# Interface mutations in a minibinder against phosphoglycerate mutase

The target was the 2,3-diphosphoglycerate-dependent phosphoglycerate mutase from Bacillota: MGNKVTIYFIRHGETYLNKYKKMQGWSDAPLTQKGEEDAIATGKRLENEKFDVIYTSDLGRTIRTANLILAENTYRDETKIIPTYEFRETFYGSLDGSFCDYVYGKVAKNKNIEVRDIFTTLSLDEIALAIKDVDQANEAETQKEVESRLNKGLEMILNKHQDDSKLMVVTHGNVIRTIVHMVDETIPVKQELKNSGVTTITYENGVGKVVAFNE

The starting design, and first lead, was a 68-residue minibinder: MKKYTLEELDQMAKNAWQMWVIFDGNEKYKNLTWEELKKDEEGFKEFLKEFKIRYPDLHKQYTEKIGL

Modelled complex:
């Protein structure tokens, strides 16, 4: 048996920015009541799973979700939560916190396509660049910048953990899409991800395999 | 408060509808064009409730200009 690490990637619970369809990158908001209930339900589903450690991003919505999940867990007294910058959602620059249809309306107009065609015709890279092109501050992250810090975060945690480790990472929608795509380009990732949904990836000798996606 | 033309309001509503279909997974309306949705009394009314929640001022201007 080689070095095997299993990671449960979990998207944070619904926030008020999700509820009102706003670009939620580094902008943050409390979980809704539904968001808290869904996180607790996920925690109960995982209550007997032993996680050696829980990583989050350093944004409040992931930390709150992780605490709600862990509170339901049999091993809660021996499991730590470690906030981690590298697992942040994509930054949308000056467009962060704006209504999604405002931002994607600007993208569609700039590219002379329909809003609905953005997600069917553009790659993740092209979408991130298209948002950056309409960000007047020119501060939105490219997909390559997101991939770079995610690779750094993944390398750090995979180097820390030994054979048969089981970890949780509570993070964000585009982070999970990006990680799944980096592991297996054949998996479609542009659908909306479930808040508090679980994606399971095994890393065996550093090579990832998607076991379950958006469950 | 900025006043928009009907053409501008219609485009803003269309953009919002396309995002609503994409993000809310509304299978009932996903294959309609915008013009077909506007003629679907039930579907258009359902969309306008969502539009009002996010853009109350635009919703007011738009519904006034289209006679609702």
């Amino acid at each position: 048996m080689g070095n095997k690490v299993t990671i449960y990637f979990i998207r944070h619970g619904e926030t008020y920015l999700n509820k009102y369809k706003k670009m939620q990158g580094w902008s943050d908001a409390p979980l809704t009541q539904k968001g808290e209930e869904d996180a607790i339900a996920t925690g109960k589903r995982l209550e007997n799973e032993k996680f050696d450690v829980i990583y989050t991003s350093d944004l409040g919505r992931t930390i709150r979700t992780a605490n709600l999940i862990l509170a339901e867990n049999t091993y809660r007294d021996e499991t730590k939560i470690i906030p981690t910058y590298e697992f942040r959602e994509t930054f949308y620059g000056s467009l962060d916190g704006s209504f999604c249809d405002y931002v994607y309306g600007k993208v569609a107009k700039n590219k002379n396509i329909e809003v609905r065609d953005i997600f069917t015709t553009l790659s993740l890279d092209e979408i991130a660049l298209a948002i950056k092109d309409v960000d007047q501050a020119n501060e939105a992250e490219t997909q390559k910048e997101v991939e770079s810090r995610l690779n750094k975060g993944l390398e750090m945690i995979l180097n820390k953990h030994q054979d048969d480790s089981k970890l949780m990472v509570v993070t964000h929608g585009n982070v999970i899409r990006t990680i799944v795509h980096m592991v297996d380009e054949t998996i479609p990732v542009k659908q909306e991800l479930k808040n508090s949904g679980v994606t399971t990836i095994t890393y065996e000798n550093g090579v990832g395999k998607v076991v379950a996606f958006n469950e | 408060m900025k006043k928009y033309t009907l053409e501008e309001l219609d485009q803003m509503a269309k953009n919002a509808w396309q995002m609503w279909v994409i993000f809310d997974g509304n299978e009932k309306y996903k294959n309609l064009t915008w013009e077909e949705l506007k003629k679907d009394e039930e579907g258009f009314k359902e969309f306008l409730k969502e539009f009002k929640i996010r853009y109350p001022d635009l919703h007011k201007q738009y519904t006034e200009k289209i006679g609702l």

The target site combined a largely nonpolar patch (C100, Y104, V115 and F119) with the aromatic Y20 and F99 and the charged K21, D101, E114, R116 and E192. The binder met it mainly through helix 1, supported by helix 3 and the following loop. All structures and outcomes were model predictions, so experiments might show different effects.

## Round 1: A16K and Q18G

With A to K at position 16 and Q to G at position 18, predicted binding ended up about as good as before. In helix 1, K16 formed a salt bridge with target D101, while glycine gave up the hydrogen bonds from Q18 to target E114 and the backbone of V115 and R116. Gain and loss may have cancelled, and neither mutation was kept.

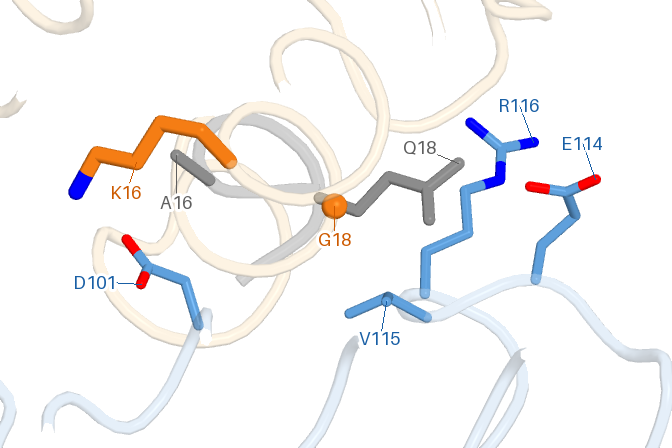
A16K and Q18G near target D101, E114, V115 and R116, with old side chains gray, new ones orange and target residues blue. The close-ups each come from a single predicted structure, whose polar contacts are dashed; some don't hold up in repeat predictions, and the text doesn't count them.

## Round 2: K14N and Q18D

When K to N at position 14 and Q to D at position 18 were modelled, the variant came out level with the current lead, which stayed. N14 replaced a salt bridge to target E114 with a hydrogen bond. D18 gained a salt bridge to target R116, perhaps offsetting its closeness to the like-charged E114.

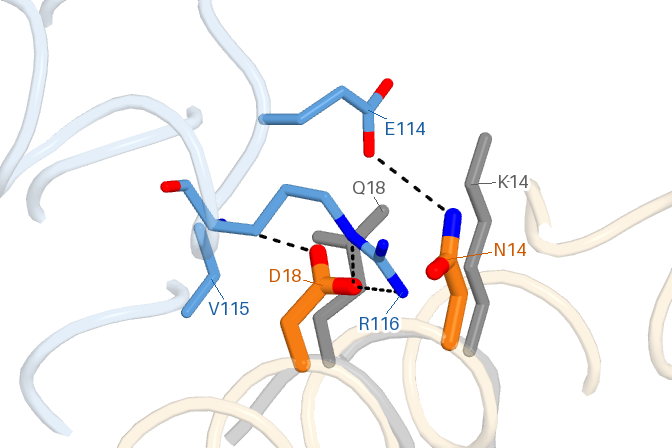
K14N and Q18D beside target E114, V115 and R116.

## Round 3: F23R

Due to F to R at position 23, the predicted interaction was undermined. The helix 1 phenylalanine had rested against target K21, C100 and E192. The variant could not be placed reliably, so repulsion from K21 remained only a possible cause.

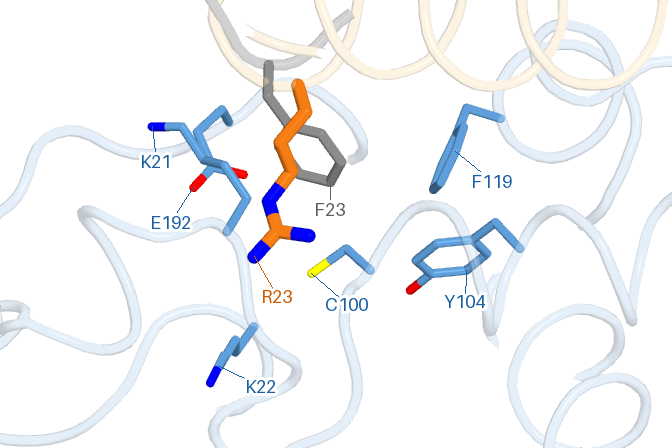
F23R near target K21, C100 and E192.

## Round 4: M19L and L32Y

After M to L at position 19 and L to Y at position 32, the modelled interface was plausibly as stable as before. Leucine preserved methionine's contacts with target C100, D101, Y104, V115 and F119, suggesting that either nonpolar chain fitted. Loop residue Y32 made a backbone hydrogen bond to target R116. The pair was not retained.

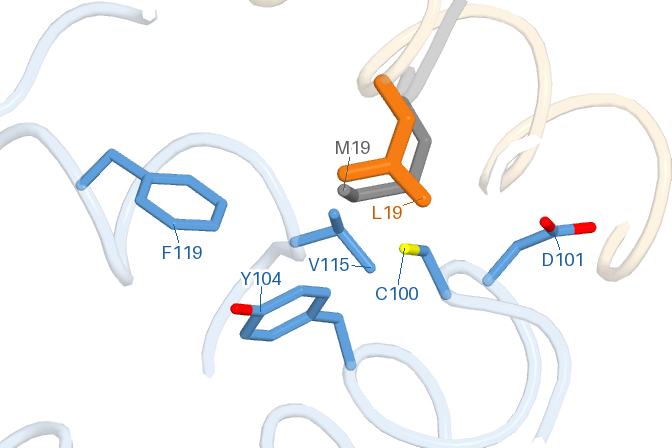
M19L among target C100, D101, Y104, V115 and F119.

## Round 5: L32E and R54L

The form with L to E at position 32 and R to L at position 54 was predicted to grip the target about as tightly, and was set aside. In helix 3, L54 lost arginine's salt bridge to target D101 and its contact with F99, lying against Y20 and K21. That packing, with a backbone hydrogen bond from binder E32 to target R116, may have compensated.

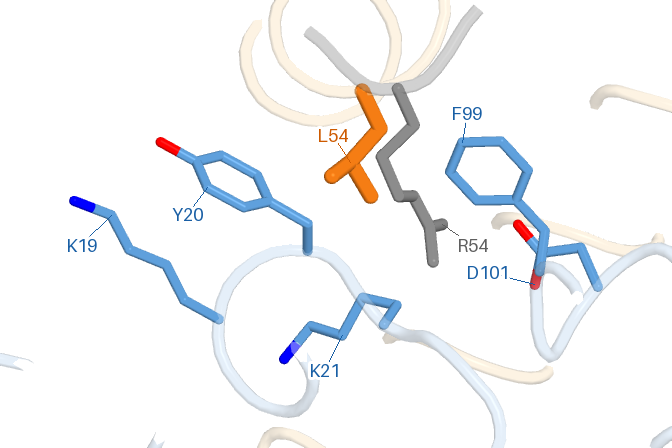
R54L near target Y20, K21, F99 and D101.

## Round 6: Q18Y and M19N

As for Q to Y at position 18 with M to N at position 19, predicted binding ended up far worse. No dependable pose emerged. Short, polar asparagine probably suited the nonpolar patch poorly, and tyrosine may have forfeited glutamine's hydrogen bonds, but their effects could not be separated.

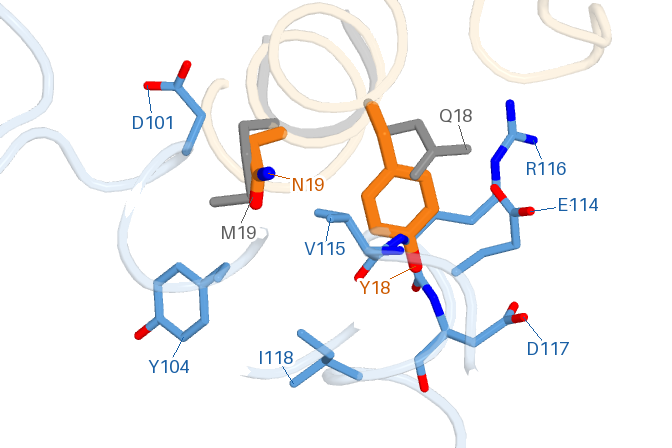
Q18Y and M19N laid onto the earlier design's pose, near target Y104, E114, V115 and R116.

## Round 7: K14N and Q18N

Modelled together, K to N at position 14 and Q to N at position 18 came out far behind the current lead, with no trustworthy placement. This variant differed from that of round 2 only in having asparagine rather than aspartate at position 18. Without binder K14, a salt bridge to target R116 may have supplied support that the neutral amide could not.

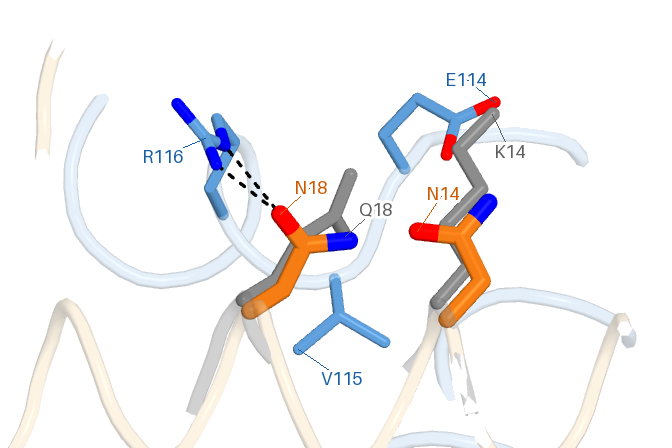
K14N and Q18N beside target E114, V115 and R116.

## Round 8: F23M

Owing to F to M at position 23, the computed interaction was reinforced, and this variant became the current lead. Methionine still touched target K21 and C100 but no longer E192. A flexible chain may have fitted better than a rigid ring, although the contacts alone did not explain the gain.

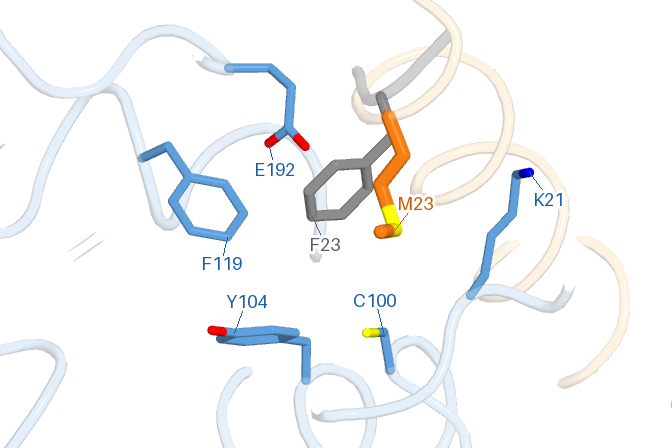
F23M near target K21, C100 and E192.

## Round 9: Q18Y and R54N

After Q to Y at position 18 and R to N at position 54, the interface was predicted to be less stable. Y18 lay against target V115 and R116 without glutamine's hydrogen bonds. N54 traded the salt bridge with target D101 for a hydrogen bond to the target's Y20 backbone. Either mutation could have contributed.

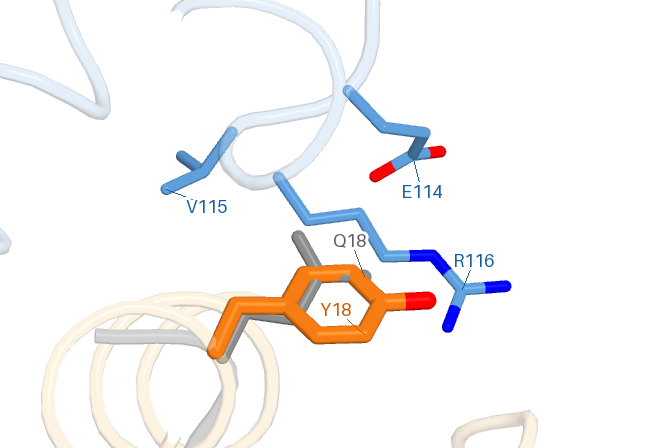
Q18Y beside target E114, V115 and R116.

## Round 10: E50Y

The form with E to Y at position 50 was expected to grip less tightly. This helix 3 glutamate had lacked a steady target contact, and tyrosine only grazed target D101. Binder A16 and Y55 lost their packing against target D101 and F99, respectively, suggesting that the ring disturbed its surroundings.

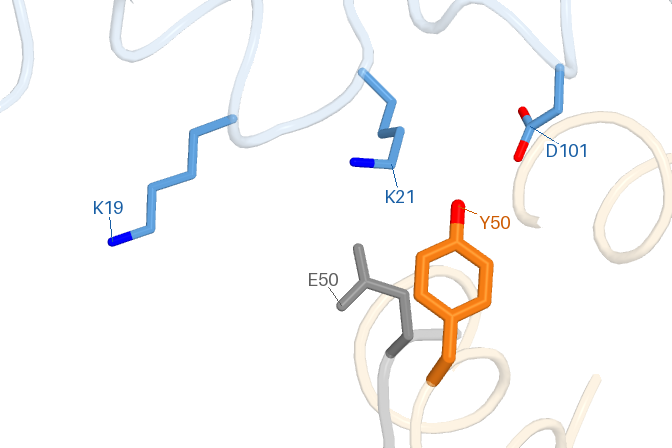
E50Y near target K19, K21 and D101.

## Round 11: Y55H

With Y to H at position 55, predicted binding ended up far better, and H55 joined M23 in the current lead. Like tyrosine, this loop histidine touched target F99 and D101 and hydrogen-bonded to the latter. Its smaller ring may have let the binder settle closer, since binder M19 now reached target F119 and binder R54 reached target K21.

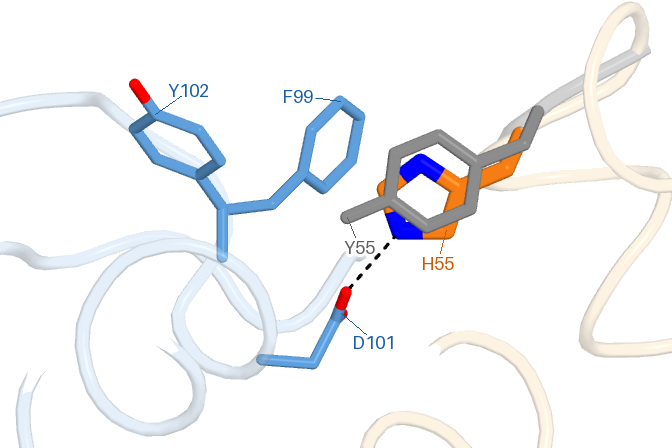
Y55H beside target F99, D101 and Y102.

## Round 12: R54E

When R to E at position 54 was modelled, it came out level with the current lead and was not kept. The salt bridge switched from target D101 to target K21, while contact with F99 persisted. Lying between opposite charges apparently let this position accept either sign, despite glutamate's closeness to D101.

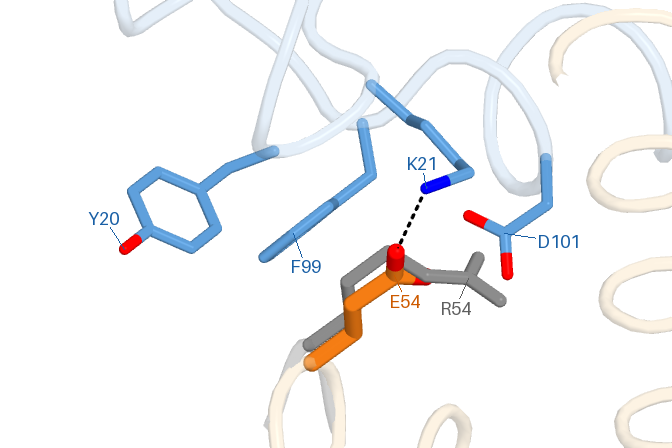
R54E near target Y20, K21, F99 and D101.

## Round 13: D24K

Due to D to K at position 24, the predicted interaction was severely undermined. The helix 1 aspartate had formed a salt bridge with target K21, whereas lysine merely leaned against target E192. Losing that charge pair was the likely cause.

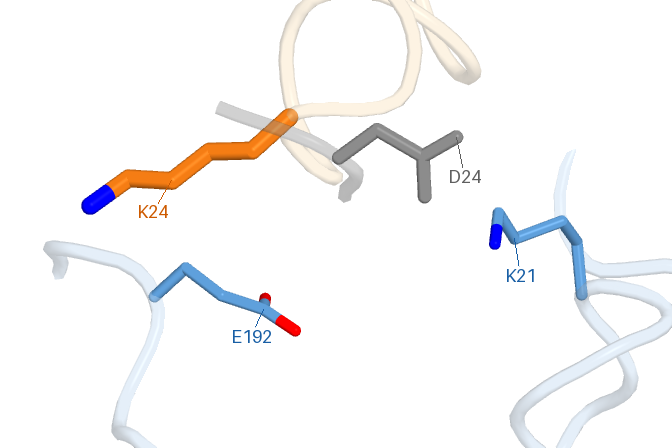
D24K with target K21 and E192.

## Round 14: N15Q and L32G

After N to Q at position 15 and L to G at position 32, the modelled interface was far less stable. Q15 kept its contact with target V115 and added G105, while binder G32 retained the backbone hydrogen bond to target R116. These contacts did not explain the decline; crowding at helix 1 or a looser loop were both possible.

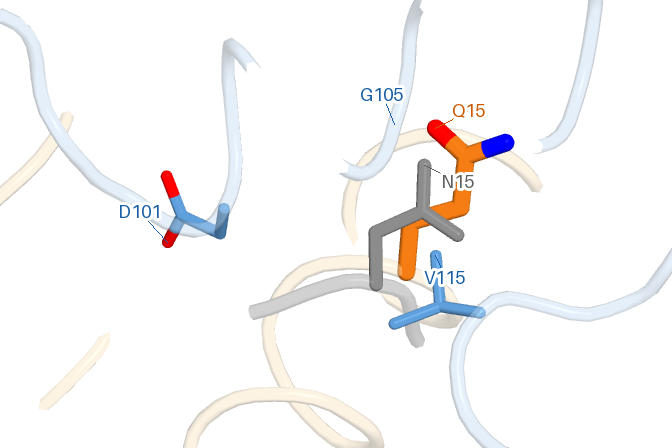
N15Q near target D101, G105 and V115.

## Round 15: M23K

The form with M to K at position 23 was predicted to grip less tightly. Lysine left target K21 and C100 for F119 and approached the positive target residue R177. Together with round 3, this suggested that positive charge was poorly suited here.

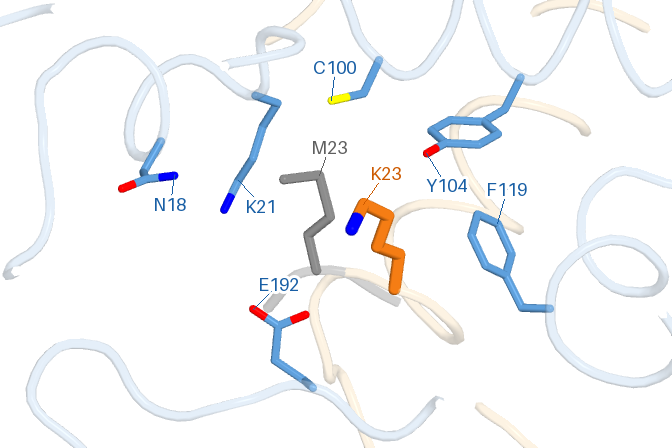
M23K near target K21, C100 and F119.

## Round 16: W20S and R54L

As for W to S at position 20 with R to L at position 54, predicted binding ended up better, and both were kept. Binder S20 settled against target K21, which tryptophan had only brushed. L54 gave up the salt bridge to target D101 but added target Y20 to its contacts with K21 and F99, and binder E50 gained a salt bridge to K21. Removing bulk may have made room around that lysine, though neither mutation was tested alone.

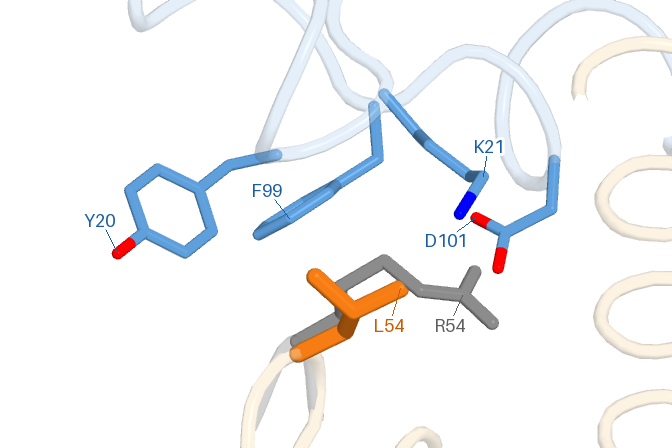
R54L beside target Y20, K21, F99 and D101.

## The design combining W20S, F23M, R54L and Y55H

The best design overall, predicted to bind far better than the start, was that of round 16: MKKYTLEELDQMAKNAWQMSVIMDGNEKYKNLTWEELKKDEEGFKEFLKEFKILHPDLHKQYTEKIGL

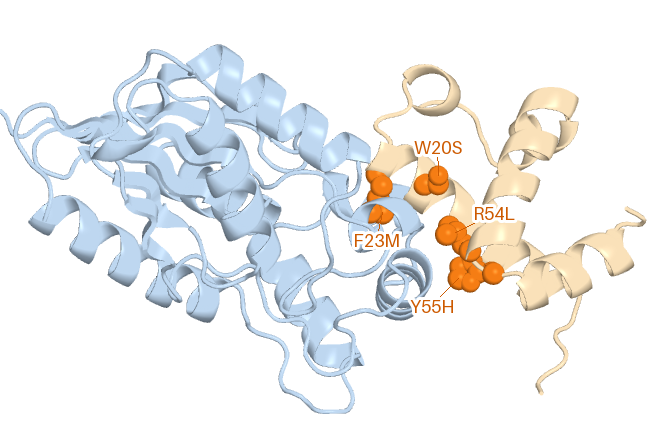
The final complex, with the target pale blue, the binder pale orange and side chains differing from the start as orange spheres.

The predictions favored a nonpolar core on binder helix 1: methionine or leucine at 19, I22 against target V115, R116 and F119, and methionine at 23. Around it, binder K14 paired with target E114, N15 touched target V115, and Q18 hydrogen-bonded to the target's E114 to R116 stretch, although glycine or aspartate at 18 was tolerated in particular pairs. Acidic residues at binder positions 24 and 50 suited target K21, histidine at 55 suited target F99 and D101, and the permissive position 54 did best as leucine alongside serine at 20.

The predictions disfavored positive charge at binder positions 23 and 24 and tyrosine at 50. They also weighed against both pairs containing tyrosine at 18, asparagine at both 14 and 18, and glutamine at 15 combined with glycine at 32.